Biochemist: The target is a TfoX N-terminal domain-containing protein from Microbacteriaceae, with this sequence: MTDSPSVAFDLLTTQLLDDPDLDVSVTVTGLHVRGRLFAYLDDDALVVDLPRSRAADLVERGVAAPVVAGRAEPKGSWVSIADAEDWPELASEAHQFVGEPAVGMDS

The starting nanobody is: QLQLVESGGGLVQAGGSMRLSCAASGSSIFLLAGWHRQAPGKQRELVAAIAVDDTKYDDSVKGRFTISRDNTKNTVYLQMNSLKVEDTAVYYCARGHLGDSDWDYWGQGTQVTVSS

Predicted starting complex, target first:
Amino acid sequence: MTDSPSVAFDLLTTQLLDDPDLDVSVTVTGLHVRGRLFAYLDDDALVVDLPRSRAADLVERGVAAPVVAGRAEPKGSWVSIADAEDWPELASEAHQFVGEPAVGMDS
Amino acid sequence: QLQLVESGGGLVQAGGSMRLSCAASGSSIFLLAGWHRQAPGKQRELVAAIAVDDTKYDDSVKGRFTISRDNTKNTVYLQMNSLKVEDTAVYYCARGHLGDSDWDYWGQGTQVTVSS
Repeated sequence: MTDSPSVAFDLLTTQLLDDPDLDVSVTVTGLHVRGRLFAYLDDDALVVDLPRSRAADLVERGVAAPVVAGRAEPKGSWVSIADAEDWPELASEAHQFVGEPAVGMDS
Repeated sequence: QLQLVESGGGLVQAGGSMRLSCAASGSSIFLLAGWHRQAPGKQRELVAAIAVDDTKYDDSVKGRFTISRDNTKNTVYLQMNSLKVEDTAVYYCARGHLGDSDWDYWGQGTQVTVSS
């Protein structure tokens, strides 16, 4: 039997939690870094917050679908990823993007 | 094959304490765990739930019950203090996934009886 999306999401979550330096917290809403939501499972797809240019590129290439309204205000843009093989890389990208402090952007 | 085994139930006097345990056998990848209870003639109700960084309690048990987990033993606990006759029920442990709205696996239940 193939893994369900819910099983794949739990496995992804476990992989992120294995490294305590990533500072990932897990609630019923989804995965957070520094208190900010960066990923969650919805309608059998992984929804991630990515930089706007990256999100647009993934949508243009057919890797992701746009998300009209996410569960929280995104830092960039929410996109939906149906293929679980893409989830580890894109969740890691979202974690890094959302976890980077916005302070000090001037210099 | 996942199996959930509850233990720790029994008879206790009102005001007493009891600890329930729920061990999962086999490989477990479920990050959501919880305890439900069902009194005779009533619907099963959520008592307490635990995610990795989040716990929730029914209002009737807040301050008296504590859910916890030990991931090294793949075991979830319910510590029940200041027990009341109204807490008498069959207690079921359950496991689910973070992305689901429903609980996927259930134990067979353990009876807790609180006598006055």

Structural biologist: All the structures here are computed, and every effect on binding is a prediction that no experiment has checked.

Biochemist: Numbering each chain sequentially, what does the binder replacement D100S in CDR3 do?

Structural biologist: Predicted binding is essentially unchanged. Serine removes a negative charge, but the nanobody has no reliable placement on the target with either residue. The starting design remains the incumbent, our best so far.

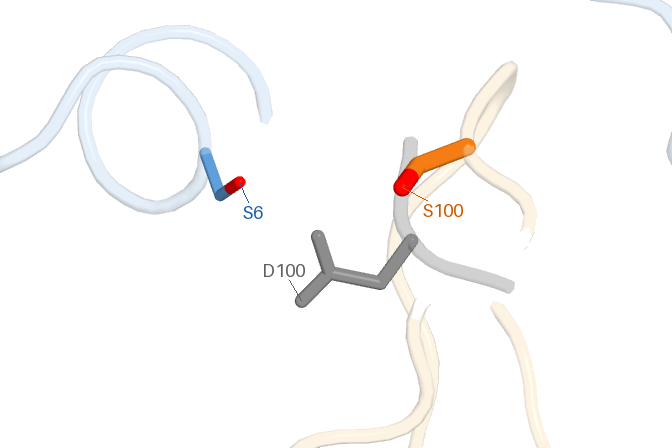
D100S is shown with target Ser6, with the old side chain gray, the new one orange and the target blue. Only one of the repeated predictions is pictured each time, with dashes for its possible hydrogen bonds; the description keeps to bonds found in a majority of the models.

Biochemist: What about K56S, in CDR2?

Structural biologist: Computed binding stays about level, so Lys56 is kept. Trading a long, positive side chain for a small polar one leaves the docking just as uncertain.

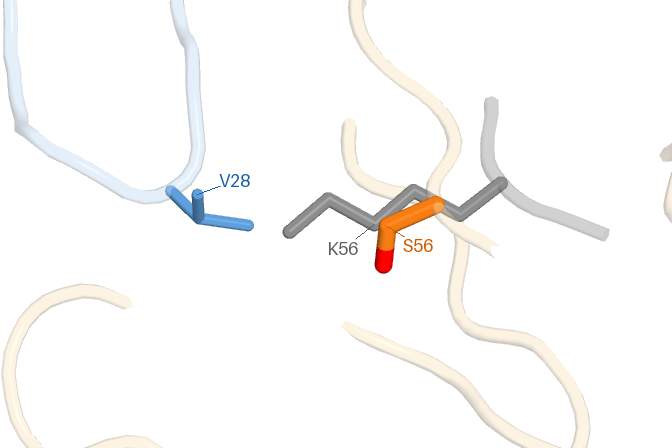
K56S is shown with target Val28.

Biochemist: And D53Q, in the same loop?

Structural biologist: Predicted binding is reduced. Glutamine is longer than aspartate and neutral, but without a trustworthy complex I can't tie the loss to a contact.

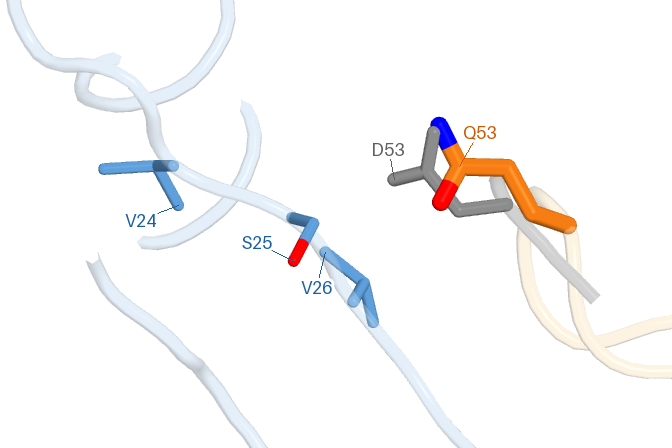
D53Q appears with target Val24, Ser25 and Val26.

Biochemist: How does W103F in CDR3 fare?

Structural biologist: It makes no real difference to computed binding. The ring gets smaller and loses its hydrogen-bond donor, the binding mode stays unresolved, and Trp103 is retained.

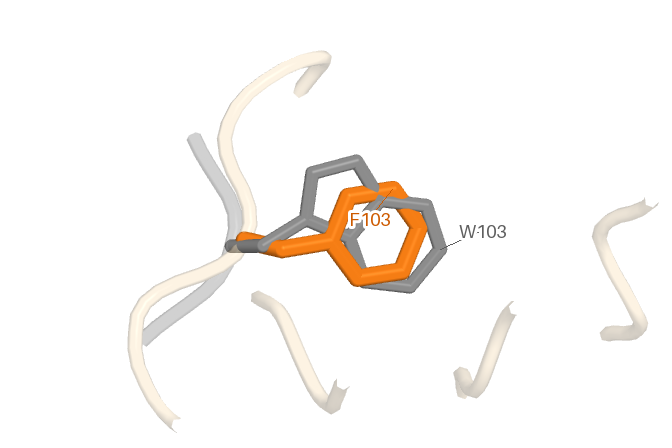
W103F is shown with the old binder laid onto the new pose.

Biochemist: What happens with H97L, also in CDR3?

Structural biologist: Computed binding goes down. Leucine lacks histidine's ability to make side-chain hydrogen bonds, which might matter, though neither design docks clearly enough to tell.

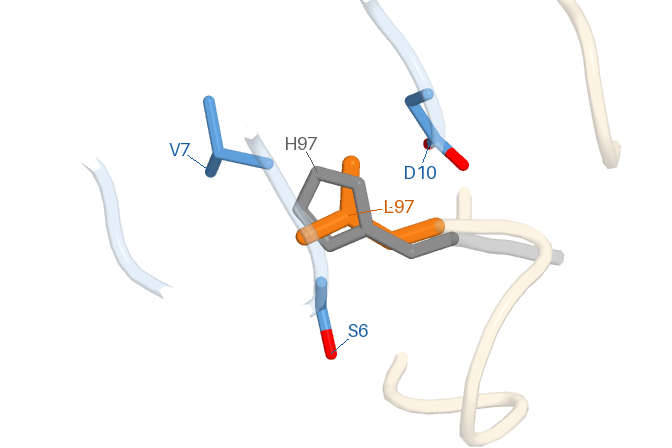
H97L is drawn with target Ser6, Val7 and Asp10.

Biochemist: Back in CDR2, what does D54F do?

Structural biologist: It reduces predicted binding. A bulky aromatic ring replaces a small acid, and there are no dependable contacts to explain the result.

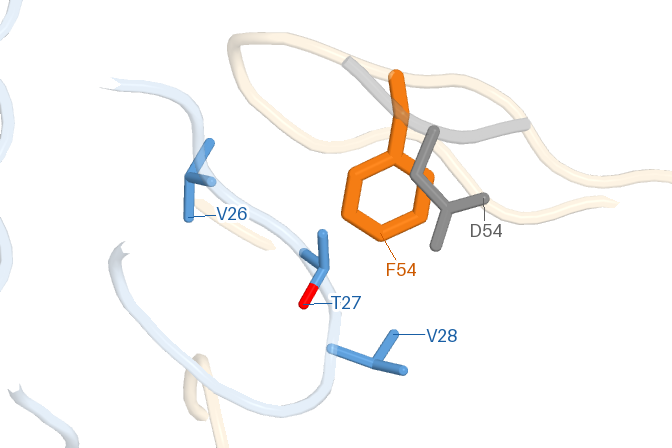
D54F is shown with target Val26, Thr27 and Val28.

Biochemist: And D54M, with a more flexible side chain?

Structural biologist: Computed binding goes down here too, and the placement is still uncertain. Since both rigid and flexible hydrophobic residues lose ground, I'd infer that this position prefers something small or polar.

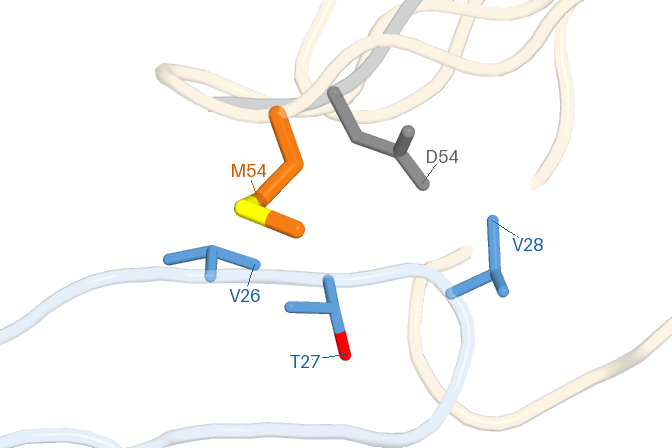
D54M is shown with target Val26, Thr27 and Val28.

Biochemist: What about D53Y next door?

Structural biologist: Predicted binding is reduced, again without a credible pose. Tyrosine and glutamine are both larger than aspartate and uncharged, so size or charge could be responsible. The starting design is still the incumbent.

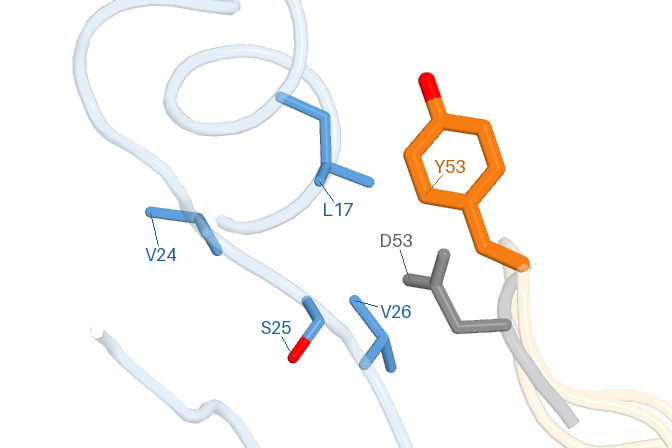
D53Y appears with target Leu17, Val24, Ser25 and Val26.

Biochemist: How does I29F, in CDR1, compare?

Structural biologist: Predicted binding is improved, and this variant becomes the incumbent. The nanobody now takes a defined position, with its Phe29 just grazing Thr14 on a target helix. So light a contact hardly explains the gain; perhaps the larger ring helps shape CDR1.

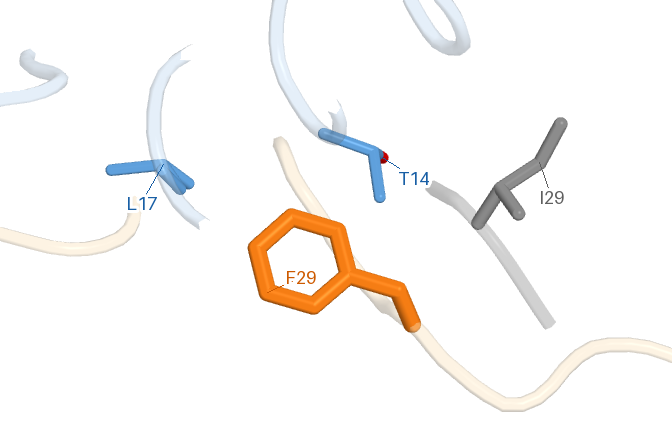
I29F is shown with target Thr14 and Leu17, with the old binder laid onto the new pose.

Biochemist: With Phe29 carried forward, what does A51M do in CDR2?

Structural biologist: Computed binding goes down sharply. The binder's Ala51 rests against target Thr27 and Val28, and with methionine the complex loses its defined arrangement. Probably a space that suits a methyl group cannot take the longer chain. Ala51 stays.

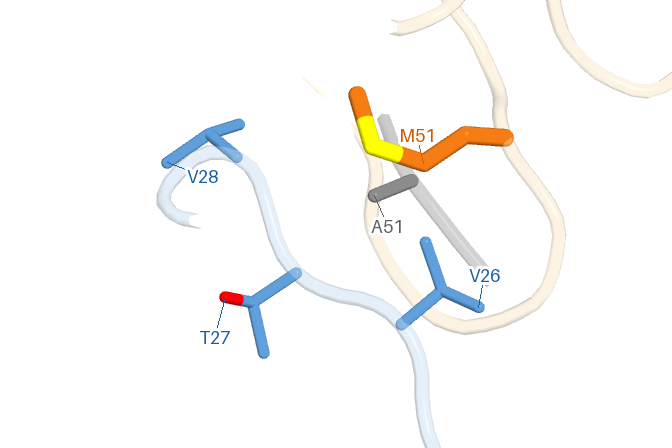
A51M is drawn with target Val26, Thr27 and Val28.

Biochemist: And L98P, in CDR3?

Structural biologist: Computed binding goes up, giving a new incumbent. Leucine lay against target Phe9 and Val26. Proline keeps both, reaches target Gly30, and makes a main-chain hydrogen bond with the backbone of target Leu41.

Elsewhere, binder Leu31 gains contact with target Phe9, binder Leu32 meets target Val28, and binder His97 hydrogen-bonds to target Ser6, although binder Asp54 stops packing against Val28. Proline restricts the backbone, so it may hold CDR3 in a shape that seats the neighbouring residues better.

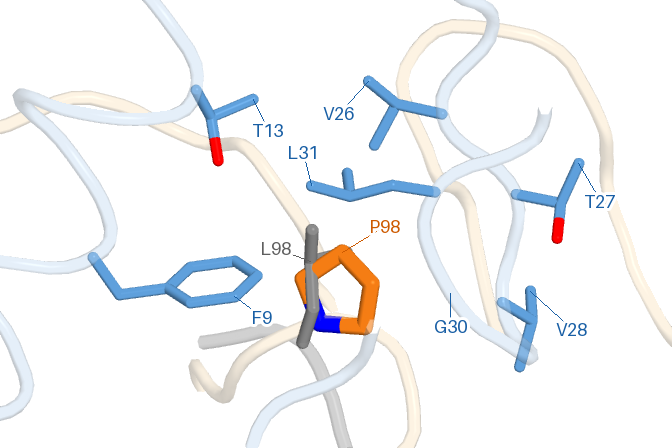
L98P appears with target residues including Phe9, Val26, Val28 and Gly30.

Biochemist: What does V52I/H97Q/D104E do on that background?

Structural biologist: Predicted binding is greatly improved, and all three replacements are carried forward. In CDR2, Ile52 keeps valine's packing and backbone hydrogen bond with target Val26. In CDR3, Gln97 preserves histidine's hydrogen bonds to target Ser6 and Asp10 and its contact with target Leu41, but no longer packs against Ser6 or Phe9. Glu104 bonds to target Ser6 as aspartate did, and binder Leu31 picks up target Val26.

These modest differences don't explain so large a gain. Glutamine and glutamate may reach the target helix with better geometry, but no single replacement can be credited.

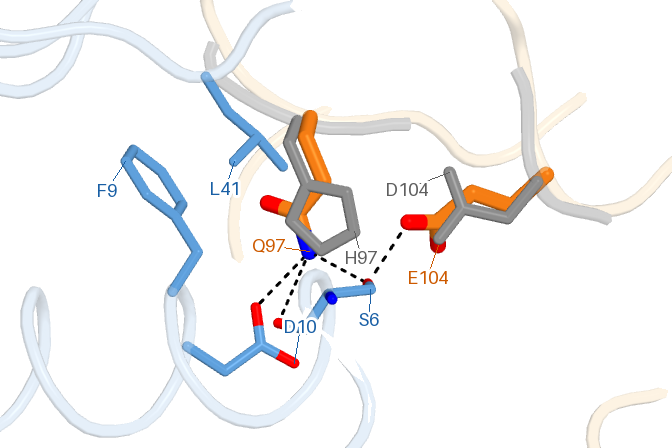
H97Q/D104E is shown with target Ser6, Phe9, Asp10 and Leu41.

Biochemist: How about K56E/P98L/D100S, across CDR2 and CDR3?

Structural biologist: That strongly reduces predicted binding, so the incumbent stands. Glu56 touches target Val28 as lysine did. Leu98 retains proline's packing partners, but its backbone bonds to target Arg71 instead of Leu41. Ser100 only brushes Arg71, giving up aspartate's packing and backbone bond with Leu41. Binder Gln97 also loses its bonds to target Ser6.

Removing the binder's Asp100 should relieve repulsion from target Asp42, but any benefit is outweighed. I suspect the lost backbone pairing with Leu41, which fits the earlier advantage of proline, though these replacements aren't separated here.

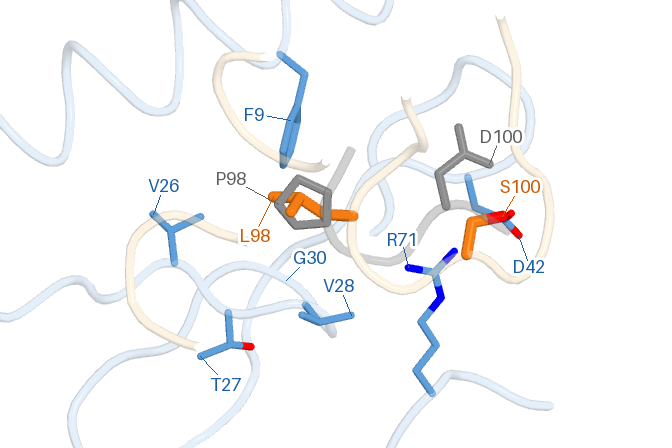
P98L/D100S is drawn with target residues including Phe9, Val26, Asp42 and Arg71.

Biochemist: What comes of S28T/G99S/S101D, in CDR1 and CDR3?

Structural biologist: Computed binding goes down a long way, and none is kept. Binder position 28 has no lasting target contact with either residue, and Asp101 loses serine's faint touch on target Arg71. The backbone of binder Gly99 bonded to target Val28 and Arg71; Ser99 bonds only to Arg71. Binder Gln97 again lets go of target Ser6.

Glycine may allow a turn that serine disfavors, and another acid may be unwelcome near target Asp42 and Asp43. Either could contribute.

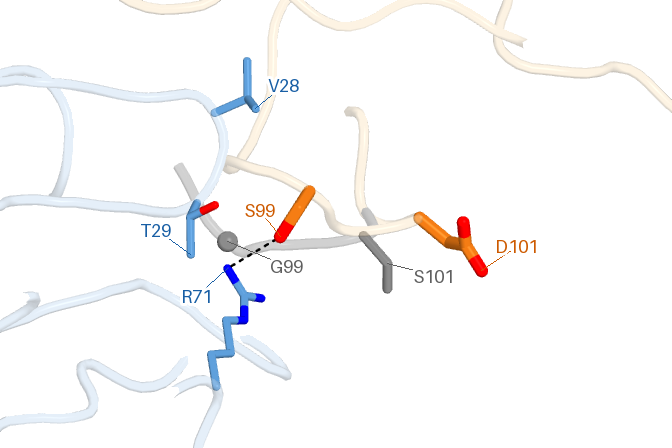
G99S/S101D is shown with target Val28, Thr29 and Arg71, with the old binder laid onto the new pose.

Biochemist: And S101A by itself?

Structural biologist: Predicted binding is about the same, so the incumbent keeps Ser101. Alanine drops the glancing contact with target Arg71, which suggests that the serine hydroxyl contributes little.

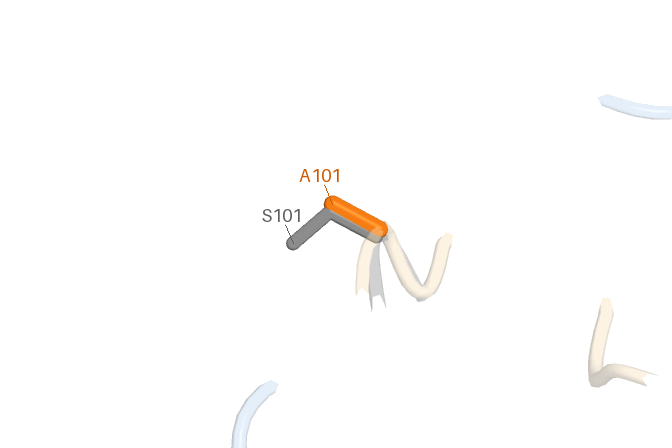
S101A is shown in close-up.

Biochemist: What does the charge reversal E104R do in CDR3?

Structural biologist: It sends computed binding down steeply. The binder's Glu104 hydrogen-bonded to target Ser6, whereas arginine forms a salt bridge with target Asp44. In CDR1, Phe30 loses target Asp10 and Leu31 loses target Val26. The new ion pair apparently cannot make up for the lost hydrogen bond and packing, and Glu104 stays.

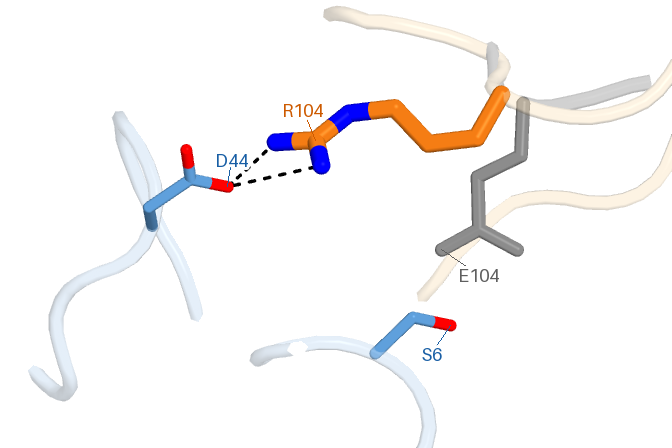
E104R appears with target Ser6 and Asp44.

Biochemist: How does L32V fare, in CDR1?

Structural biologist: Predicted binding is greatly reduced, so Leu32 is retained. Leucine reaches target Val28, while valine, one carbon shorter, only skims target Thr27. The binder's Phe30 and Leu31 also lose target Asp10 and Val26, respectively. This position seems to need reach as well as hydrophobicity.

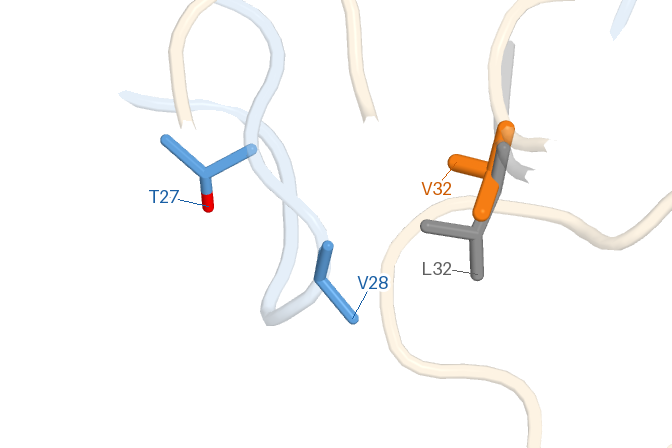
L32V is drawn with target Thr27 and Val28.

Biochemist: And K56N/R95S/G99R, in CDR2 and CDR3?

Structural biologist: Computed binding goes far down. Asn56 still lies against target Val28, but Ser95 loses arginine's salt bridge to target Asp10. Arg99 exchanges glycine's backbone hydrogen bonds for marginal contacts with target Asp42, Asp43 and Arg71. The backbone bonds from binder Ile52 to target Val26 and from binder Pro98 to target Leu41 also disappear. Both the missing salt bridge and a distorted CDR3 are plausible causes, and the incumbent stands.

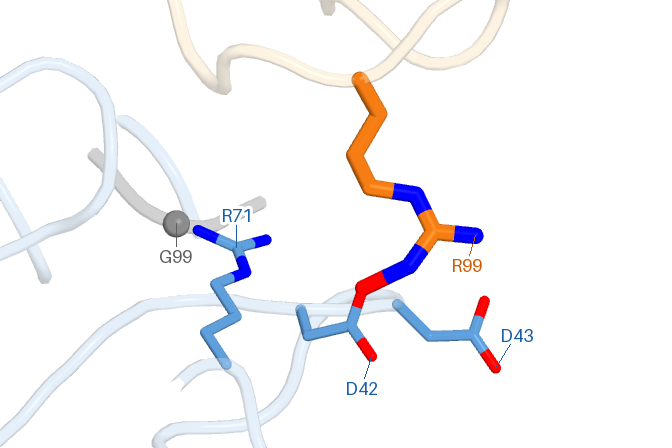
G99R is shown with target Asp42, Asp43 and Arg71, with the old binder laid onto the new pose.

Biochemist: Which design is best overall?

Structural biologist: The one carrying I29F/V52I/H97Q/L98P/D104E. Its predicted binding is greatly improved over the start, and its interface is modelled with confidence. Its sequence is: QLQLVESGGGLVQAGGSMRLSCAASGSSFFLLAGWHRQAPGKQRELVAAIAIDDTKYDDSVKGRFTISRDNTKNTVYLQMNSLKVEDTAVYYCARGQPGDSDWEYWGQGTQVTVSS

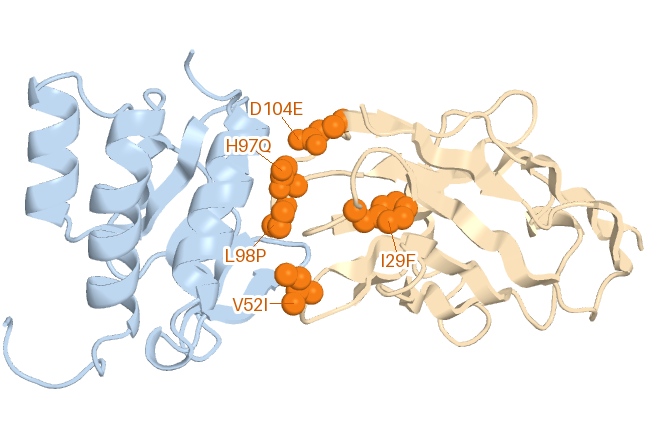
The whole final complex is shown with the target pale blue, the binder pale orange and the side chains that differ from the start as orange spheres.

Biochemist: So what does this target want from a binder?

Structural biologist: The predictions favor close packing and backbone pairing along target Ser25 to Val28. The binder supplies a small Ala51, a Leu32 long enough to reach Val28, and a hydrophobic Leu31 spanning target Phe9, Thr13 and Val26. Binder Ile52 and Asp53 pair with the Val26 backbone, and binder Asp54 bonds to that of Val28. At the edge, binder position 29 does better with phenylalanine than isoleucine.

In CDR3, they favor Pro98 followed by Gly99, with the backbones of Pro98 and Asp100 bonding to target Leu41 and that of Gly99 to target Val28. The target helix calls for polar partners: Arg95 for its Asp10, Glu104 for its Ser6, and Gln97 for both. The support for Ile52, Arg95, Gln97 and Gly99 comes from contacts and combined replacements, so their individual worth is less certain.

The predictions argue against bulk at binder position 51, a shorter chain at 32, larger neutral residues at 53 or 54, and arginine at 104, while position 101 tolerates alanine. They also favor preserving the main-chain hydrogen bonds of CDR3, since every variant that gives up those to target Val28 or Leu41 has much lower computed binding.